The target is the bacterial ribonuclease VapC: MTLLLDTSLWIDFTRTRSPSHLKQFIAPFVLDPQAHLAEPVRFELLRSARPEEARLLEAQFATLPSLPTPADLWQQAIALGQACRQIGRTVLSLDLLVAAVALHHDAVLISFDADFDAIASVSELRLNRLVRPYSQTGT

The starting binder is an antibody Fv: VH: QVQLQESGPGLVKPSQTLSLTCSFSGFPGPASSLSFGWIRQPSGKGLEWLAYITKEGSTNYNPSLKSRLTISKDTSKNQVSLKITSVTAADTAVYFCARLLKDRFDYWGQGTLVTVSS VL: DIQMTQSTSSLSASVGDRVTITCRASQRISFYLAWYQQKPGKAVKLLIYYASQLQSGVPSRFSGSGSGTDYTLTISSLQQEDFATYFCQQSYSKSLTFGQGTKLEIK

Structure prediction before any mutation:
């Protein structure tokens, strides 16, 4: 009964240049009572944020609960990466970490990122892989 | 080719136990990797979920019927079974088995009619 | 138990019409919703899961949307083979429940 919001949703939702219809499309997920964060998502967003962006992001994050990082996060992420390689797929390291958190908590991962399709094909990942509502450039 | 085939007694008398079996074949992977559920439909009415059994062997039952239901899976026979004790006319329905994939039933059998009558 | 309500039990339409079928949950279900199609003499078919994800092999004229308690199935241009009964189902709780169904008939 838990949703984990991936970095791709947060980037599109918070970026000033994102079209209003895209932000409106994302809003129901961000505002859902079961919306959760995870430390790999926070890490990816905050590590490159300017101080003012970080302050605004932290204020938004304070309204959401966070899924605890599993004690065996790294071992789970390695196993996922190896399973993807066995079917000829290489996925980004941060995506493997996010997927490992979602798997541990049996959460539905919400993402625009097609890399998660590969992870879902080799795991029990519950994936709601969204397509942006219009053909927009810039991702 | 994936197949799910329900079989049952057709007719059962009130107070008896209804036993249903679903034979499955053609799914990729071993039988131990498969989860299944049972759903019923009284004539002219909607679908009612009864039970499911996960690949790990965990069972979940419709709370309104829980005390009367038992679901089991026999991987050596490629079968899923459902028992309903103490049946009444309200248990007359078409009974479906279906493969449970994570949160949804993505493959269904054709169903078998069971009538409870004196 | 989460009650699923399809307020319209029967709906008449013509081939080519845009059709929407609605489903309301008694509480928020956070996109844990599937849509099924049932035709007499045929196996029930999964159309949509997680409210908007199209099942493999389902024509793209089918789409799902909604959030919170209110969800819809849309058929953008109705085909003759689409006349059937449609059910929503929530998986937010372990106690799964279906809507009552909406029968789509030829006008």
């Amino acid at each position: 009964m838990t949703l984990l919001l991936d970095t791709s949703l947060w980037i599109d939702f918070t970026r000033t240049r994102s079209p209003s219809h895209l932000k409106q499309f994302i809003a129901p997920f961000v505002l859902d009572p079961q919306a959760h964060l995870a430390e790999p998502v926070r890490f990816e967003l905050l590590r490159s944020a300017r101080p003012e962006e970080a302050r605004l992001l932290e204020a938004q994050f304070a309204t959401l609960p966070s899924l605890p990082t599993p004690a065996d996060l790294w071992q789970q992420a390695i196993a996922l990466g190896q399973a993807c390689r066995q079917i000829g797929r290489t996925v980004l390291s941060l995506d493997l970490l996010v997927a490992a958190v979602a798997l541990h908590h049996d959460a539905v991962l919400i993402s625009f990122d097609a890399d998660f399709d590969a992870i879902a094909s080799v795991s029990e990942l519950r994936l709601n892989r969204l397509v942006r509502p219009y053909s927009q450039t810039g991702t | 080719q994936v197949q799910l085939q329900e079989s049952g007694p057709g007719l059962v008398k009130p107070s008896q136990t209804l036993s249903l079996t679903c034979s499955f074949s053609g799914f990729p992977g071993p039988a131990s990797s498969l989860s299944f559920g049972w759903i019923r439909q009284p004539s002219g009415k909607g679908l009612e979920w009864l039970a499911y059994i996960t690949k790990e062997g965990s069972t979940n039952y419709n709370p309104s019927l829980k005390s009367r239901l038992t679901i089991s899976k026999d991987t050596s026979k490629n079968q899923v079974s459902l028992k309903i004790t103490s049946v009444t006319a309200a248990d007359t329905a078409v009974y479906f088995c279906a493969r449970l994939l994570k949160d949804r039933f993505d493959y269904w059998g054709q169903g078998t009619l069971v009538t409870v009558s004196s | 138990d989460i009650q699923m309500t399809q307020s319209t039990s029967s709906l008449s339409a013509s081939v080519g019409d845009r059709v929407t079928i609605t489903c309301r949950a008694s509480q928020r279900i956070s996109f844990y919703l599937a849509w099924y199609q049932q035709k007499p003499g045929k196996a029930v078919k999964l159309l949509i899961y997680y409210a908007s994800q199209l099942q493999s092999g389902v024509p793209s004229r089918f789409s799902g949307s909604g959030s919170g308690t209110d969800y819809t199935l849309t058929i953008s241009s109705l085909q003759q083979e689409d006349f059937a009964t449609y059910f929503c189902q929530q998986s937010y709780s372990k106690s799964l429940t279906f809507g009552q169904g909406t029968k789509l008939e030829i006008k």

Binder residues carry the prefix H: or L: for the heavy or light chain, unprefixed residues belong to VapC, and numbering is sequential along each chain. The site joins two parts of the target sequence. Light-chain CDR1 and CDR3 lie against Met1, Leu3 and the stretch from Pro28 to Gln34, while light-chain CDR2 and heavy-chain CDR2 and CDR3 meet the loop and strand from Glu124 to Arg129. Val108 touches both light-chain CDR1 and CDR2.

All structures and binding outcomes here are computed, not measured. Each mutant is compared with the parent sequence, the best design up to that point.

The first swap is L:Tyr32Phe in CDR1, where the tyrosine rests against Met1 and Val108 and hydrogen-bonds to the Thr2 backbone. The predicted effect is positive, and the swap enters the parent sequence. Phenylalanine gives up the hydrogen bond, keeps both packing partners and adds Leu3. This nonpolar patch probably suits a side chain with no hydroxyl to bury.

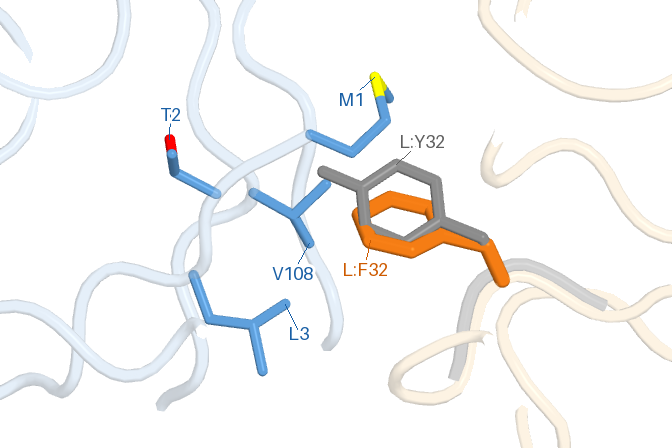
L:Tyr32Phe is shown with the old side chain in gray, the new one in orange, and target residues Met1, Thr2, Leu3 and Val108 in blue. Here and below, any dashes link polar atoms that lie close in one sampled model; a bond that most other predictions lack is treated as absent in the text.

H:Ser58Thr alters a CDR2 serine that makes no lasting contact with VapC. The swap is predicted to be tolerated, with essentially no change, and is not carried forward. Threonine also stays clear of the target, so its extra methyl group presumably has nothing to contribute.

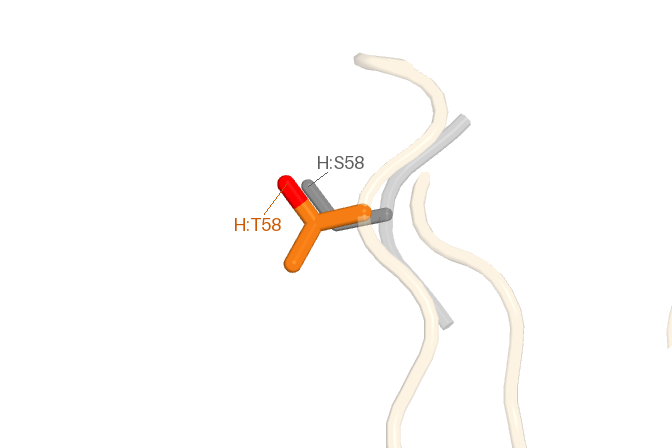
H:Ser58Thr is shown with no target residue near enough to draw.

L:Tyr50Asn + L:Ser52His changes two CDR2 residues. The tyrosine lies against Val108, Leu127 and Asn128, while the serine only grazes Asn128 and Leu130. This mutant is strongly disfavored by the calculation, and no reliable binding arrangement emerges. Loss of the broad aromatic surface is a plausible cause, but the effects of the two swaps cannot be separated.

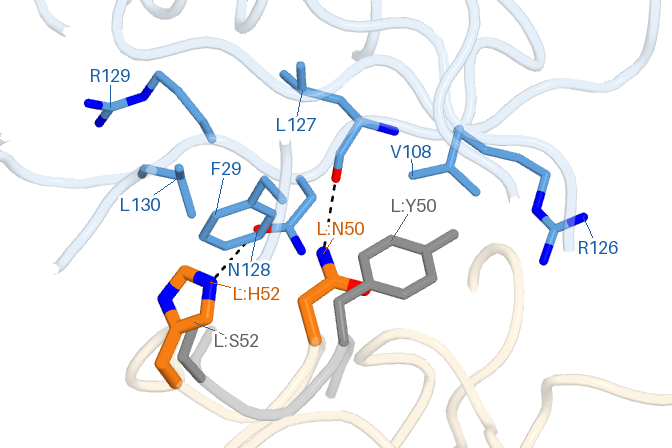
L:Tyr50Asn + L:Ser52His appears with Phe29, Val108 and Arg126 through Leu130.

H:Lys102Ser + L:Phe32Tyr involves both chains. The CDR3 lysine touches Glu124 and Arg126 and hydrogen-bonds to the Leu125 backbone, and the phenylalanine covers Met1, Leu3 and Val108. The mutant is predicted to bind far worse and cannot be placed on VapC with confidence. L:Tyr32 carries a smaller penalty in the starting design, which suggests that shortening the lysine and removing its charge does additional harm.

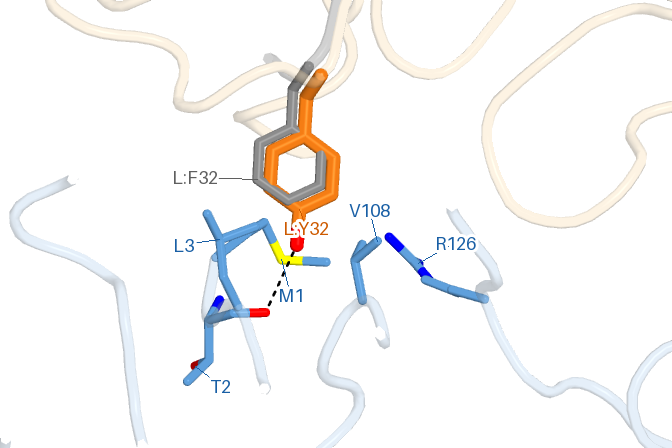
L:Phe32Tyr is drawn beside Met1, Thr2, Leu3, Val108 and Arg126.

L:Ser52Arg replaces the serine that brushes Asn128 and Leu130. It underperforms in silico and is set aside. Arginine extends to Phe25 and Phe29 as well, but all its contacts are glancing. Meanwhile, L:Gln53 loses its hydrogen bond to Asn128 and its packing against Asn128 and Arg129, so the long side chain seems to disturb a useful neighbor.

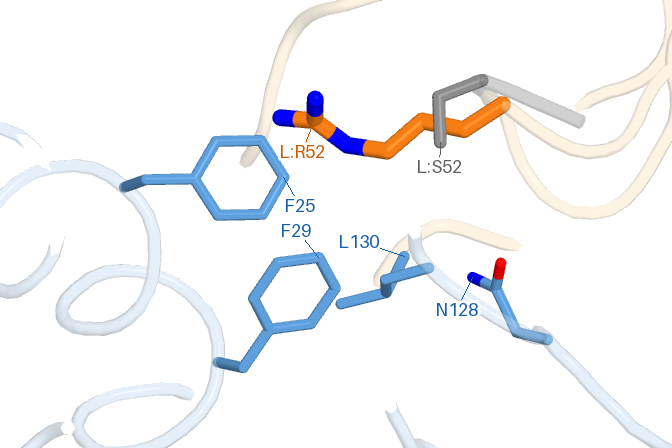
L:Ser52Arg is shown among Phe25, Phe29, Asn128 and Leu130.

In CDR1, L:Ser30Val replaces a serine that hydrogen-bonds to Asp32 and sits against Gln34. The predicted effect is strongly negative, with no dependable model of the complex. Valine cannot donate a side-chain hydrogen bond, and it probably places nonpolar bulk beside the Asp32 carboxylate.

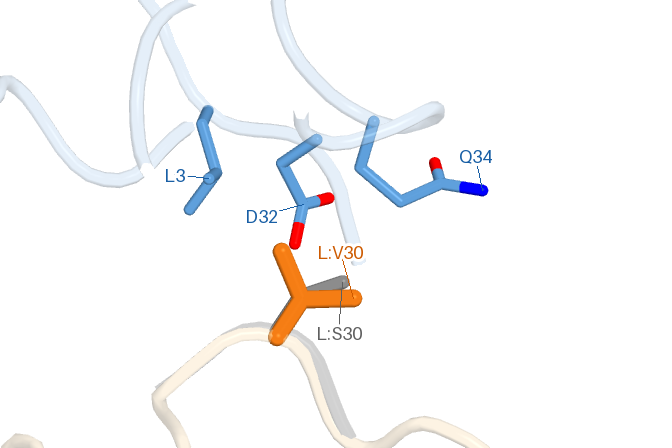
L:Ser30Val is laid onto the pose of the parent sequence, next to Leu3, Asp32 and Gln34.

L:Phe31Met exchanges the adjacent ring, which spans Leu3, Pro28, Phe29 and Asp32. The swap is predicted to be highly damaging. Methionine reaches only Phe29 and Leu130. Although L:Tyr92 gains a hydrogen bond to Asp32, L:Tyr50 loses its packing with Val108 and L:Gln53 its packing with Asn128. A flexible chain apparently cannot cover the surface that the flat ring does.

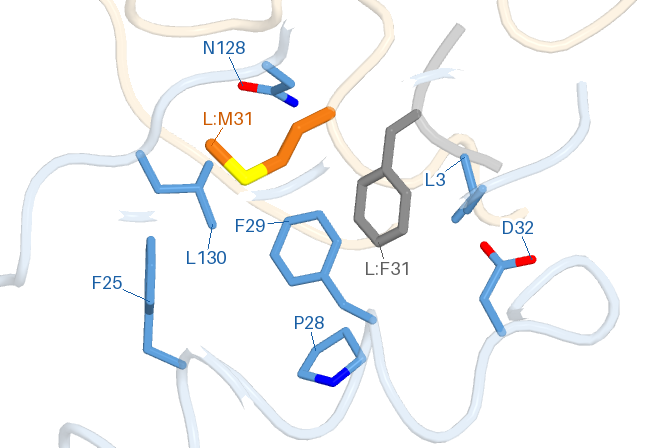
L:Phe31Met appears with Leu3, Phe25, Pro28, Phe29, Asp32, Asn128 and Leu130.

H:Lys102Arg + L:Tyr50Gln changes the lysine bonded to the Leu125 backbone and the tyrosine lying on Val108, Leu127 and Asn128. The pair underperforms severely in silico, leaving the binding geometry unresolved. Arginine keeps the charge but alters the shape, and glutamine removes the ring. Either or both could be responsible.

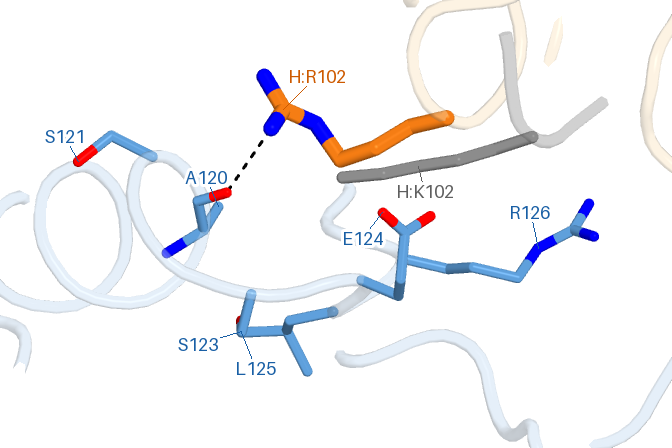
H:Lys102Arg is drawn with Ala120, Ser121 and Ser123 through Arg126.

L:Ser30Ile returns to the serine that contacts Asp32 and Gln34. This mutant is predicted to bind much worse, and it too lacks a trustworthy placement. With valine and isoleucine behaving alike, the position seems to need a hydroxyl, a small side chain, or both.

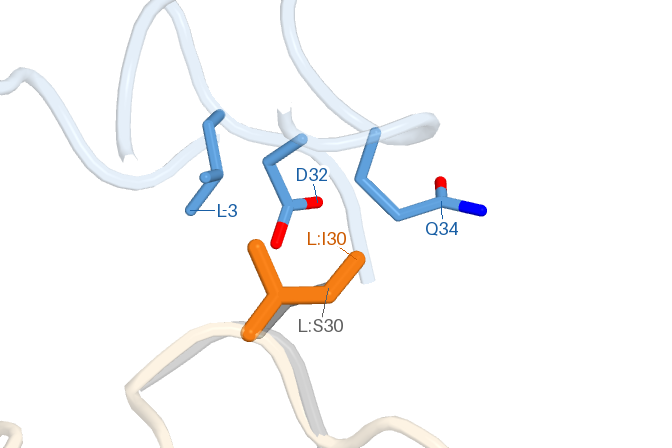
L:Ser30Ile is overlaid on the pose of the parent sequence, near Leu3, Asp32 and Gln34.

L:Phe32Met replaces the ring that covers Met1, Leu3 and Val108. The calculation favors this mutant, which becomes the parent sequence. Methionine retains Met1 and Val108, and L:Ser30 now touches Leu3. Together with the tyrosine result, this suggests that the patch rewards nonpolar character without requiring a ring, and that a slimmer side chain may let the loop settle better.

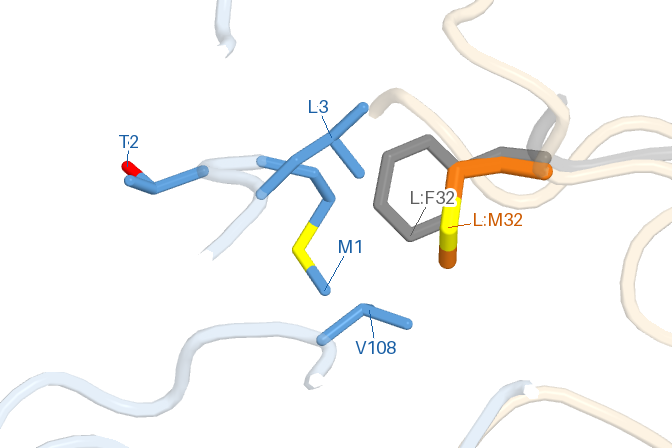
L:Phe32Met is shown against Met1, Thr2, Leu3 and Val108.

H:Leu101Tyr + L:Gln53Asn changes a CDR3 leucine with no persistent target contact and a CDR2 glutamine that lies against Asn128 and Arg129, hydrogen-bonding to the former and to the backbone of the latter. The mutant outperforms the parent sequence in silico, and both swaps are kept. Asparagine preserves both hydrogen bonds with a shorter side chain, H:Tyr101 forms no steady contact, and H:Lys102 gains a hydrogen bond to the Ser123 backbone. A less flexible polar side chain or a shifted heavy-chain loop could explain the gain, but neither swap is tested alone.

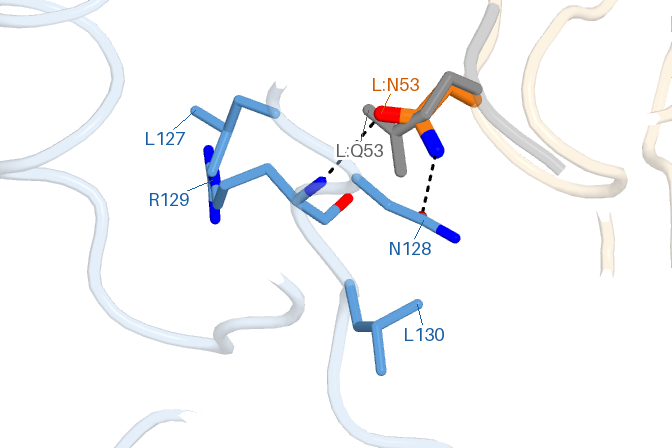
L:Gln53Asn appears beside Leu127, Asn128, Arg129 and Leu130.

H:Asp103Phe replaces the CDR3 aspartate that forms a salt bridge with Arg126. The predicted effect is large and negative, and no convincing complex forms in the model. The likely cause is loss of the charge pair, perhaps compounded by the bulk of the ring.

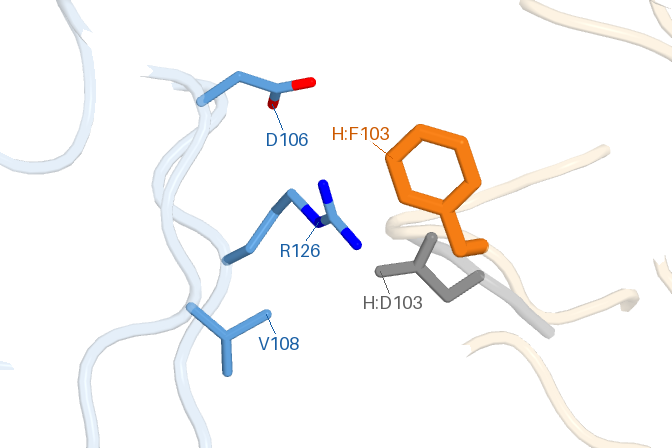
H:Asp103Phe is drawn with Asp106, Val108 and Arg126.

L:Phe31Ile revisits the ring resting on Leu3, Pro28, Phe29 and Asp32. The calculation heavily disfavors it. Isoleucine contacts only Phe29 and Asn128, L:Asn53 loses its bond to the Arg129 backbone, and the framework residue L:Ser67 leaves Pro28. As with methionine, hydrophobicity alone appears insufficient, which points to the size and shape of the ring.

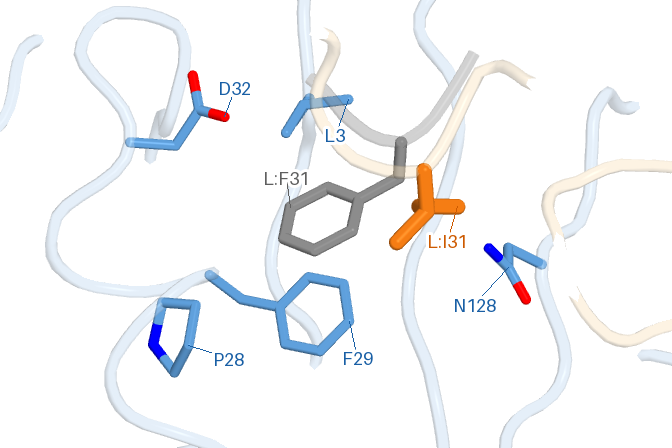
L:Phe31Ile is shown among Leu3, Pro28, Phe29, Asp32 and Asn128.

L:Asn53Tyr exchanges the asparagine that hydrogen-bonds to Asn128 and the Arg129 backbone. The mutant is predicted to bind far worse. Tyrosine keeps only the Arg129 bond, and contacts shift across the interface. New ones form with Met1, Phe25 and Phe29, but H:Lys102 loses its Ser123 bond, L:Arg28 leaves Pro33 and L:Phe31 leaves Leu3. The larger side chain probably pushes the Fv into a less suitable position.

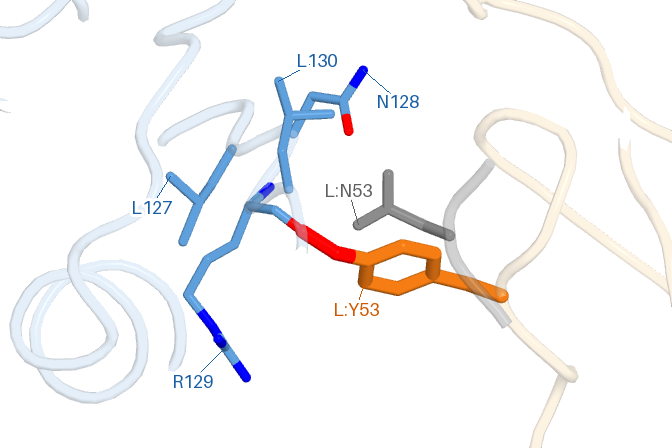
L:Asn53Tyr appears with Leu127, Asn128, Arg129 and Leu130.

The best design overall carries H:Leu101Tyr + L:Tyr32Met + L:Gln53Asn. It has a confidently modelled interface and is predicted to bind far better than the starting Fv: VH: QVQLQESGPGLVKPSQTLSLTCSFSGFPGPASSLSFGWIRQPSGKGLEWLAYITKEGSTNYNPSLKSRLTISKDTSKNQVSLKITSVTAADTAVYFCARLYKDRFDYWGQGTLVTVSS VL: DIQMTQSTSSLSASVGDRVTITCRASQRISFMLAWYQQKPGKAVKLLIYYASNLQSGVPSRFSGSGSGTDYTLTISSLQQEDFATYFCQQSYSKSLTFGQGTKLEIK

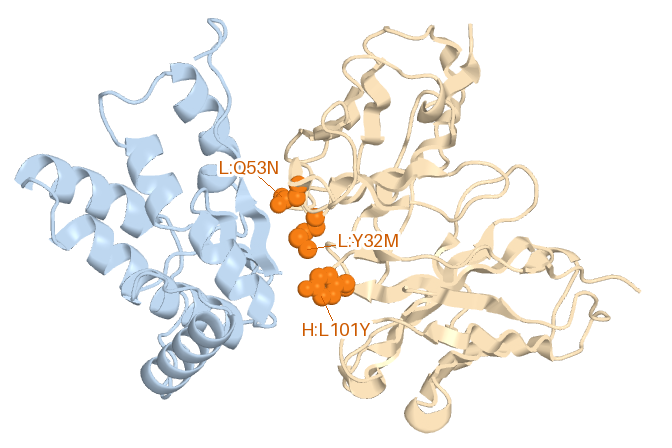
The final complex shows VapC in pale blue and the binder in pale orange, with the side chains of H:Tyr101, L:Met32 and L:Asn53 as orange spheres.

On the largely nonpolar part of this site, the predictions favor an aromatic ring at L:31 over Leu3, Pro28 and Phe29, and a nonpolar side chain at L:32 against Met1 and Val108, with methionine the best of those tried. Beside them, L:30 is best left as a small hydrogen-bond donor to Asp32.

Along the target's loop and strand, they favor an acid at H:103 for Arg126 and a compact amide at L:53 for Asn128 and the Arg129 backbone, although asparagine's advantage is seen only together with H:Tyr101. They also support keeping L:Tyr50 on Leu127 and Asn128, and H:Lys102, which in the final design bonds to the backbones of Ala120, Ser123 and Leu125. The evidence for both comes from double mutants. The salt bridge from H:Lys55 to Glu124 and the contacts of L:Tyr92 with Met1 and Gln34 persist but are untested.

The predictions argue against branched nonpolar residues at L:30, aliphatic replacements at L:31, arginine at L:52, and bulky rings in place of the polar side chains at L:53 and H:103.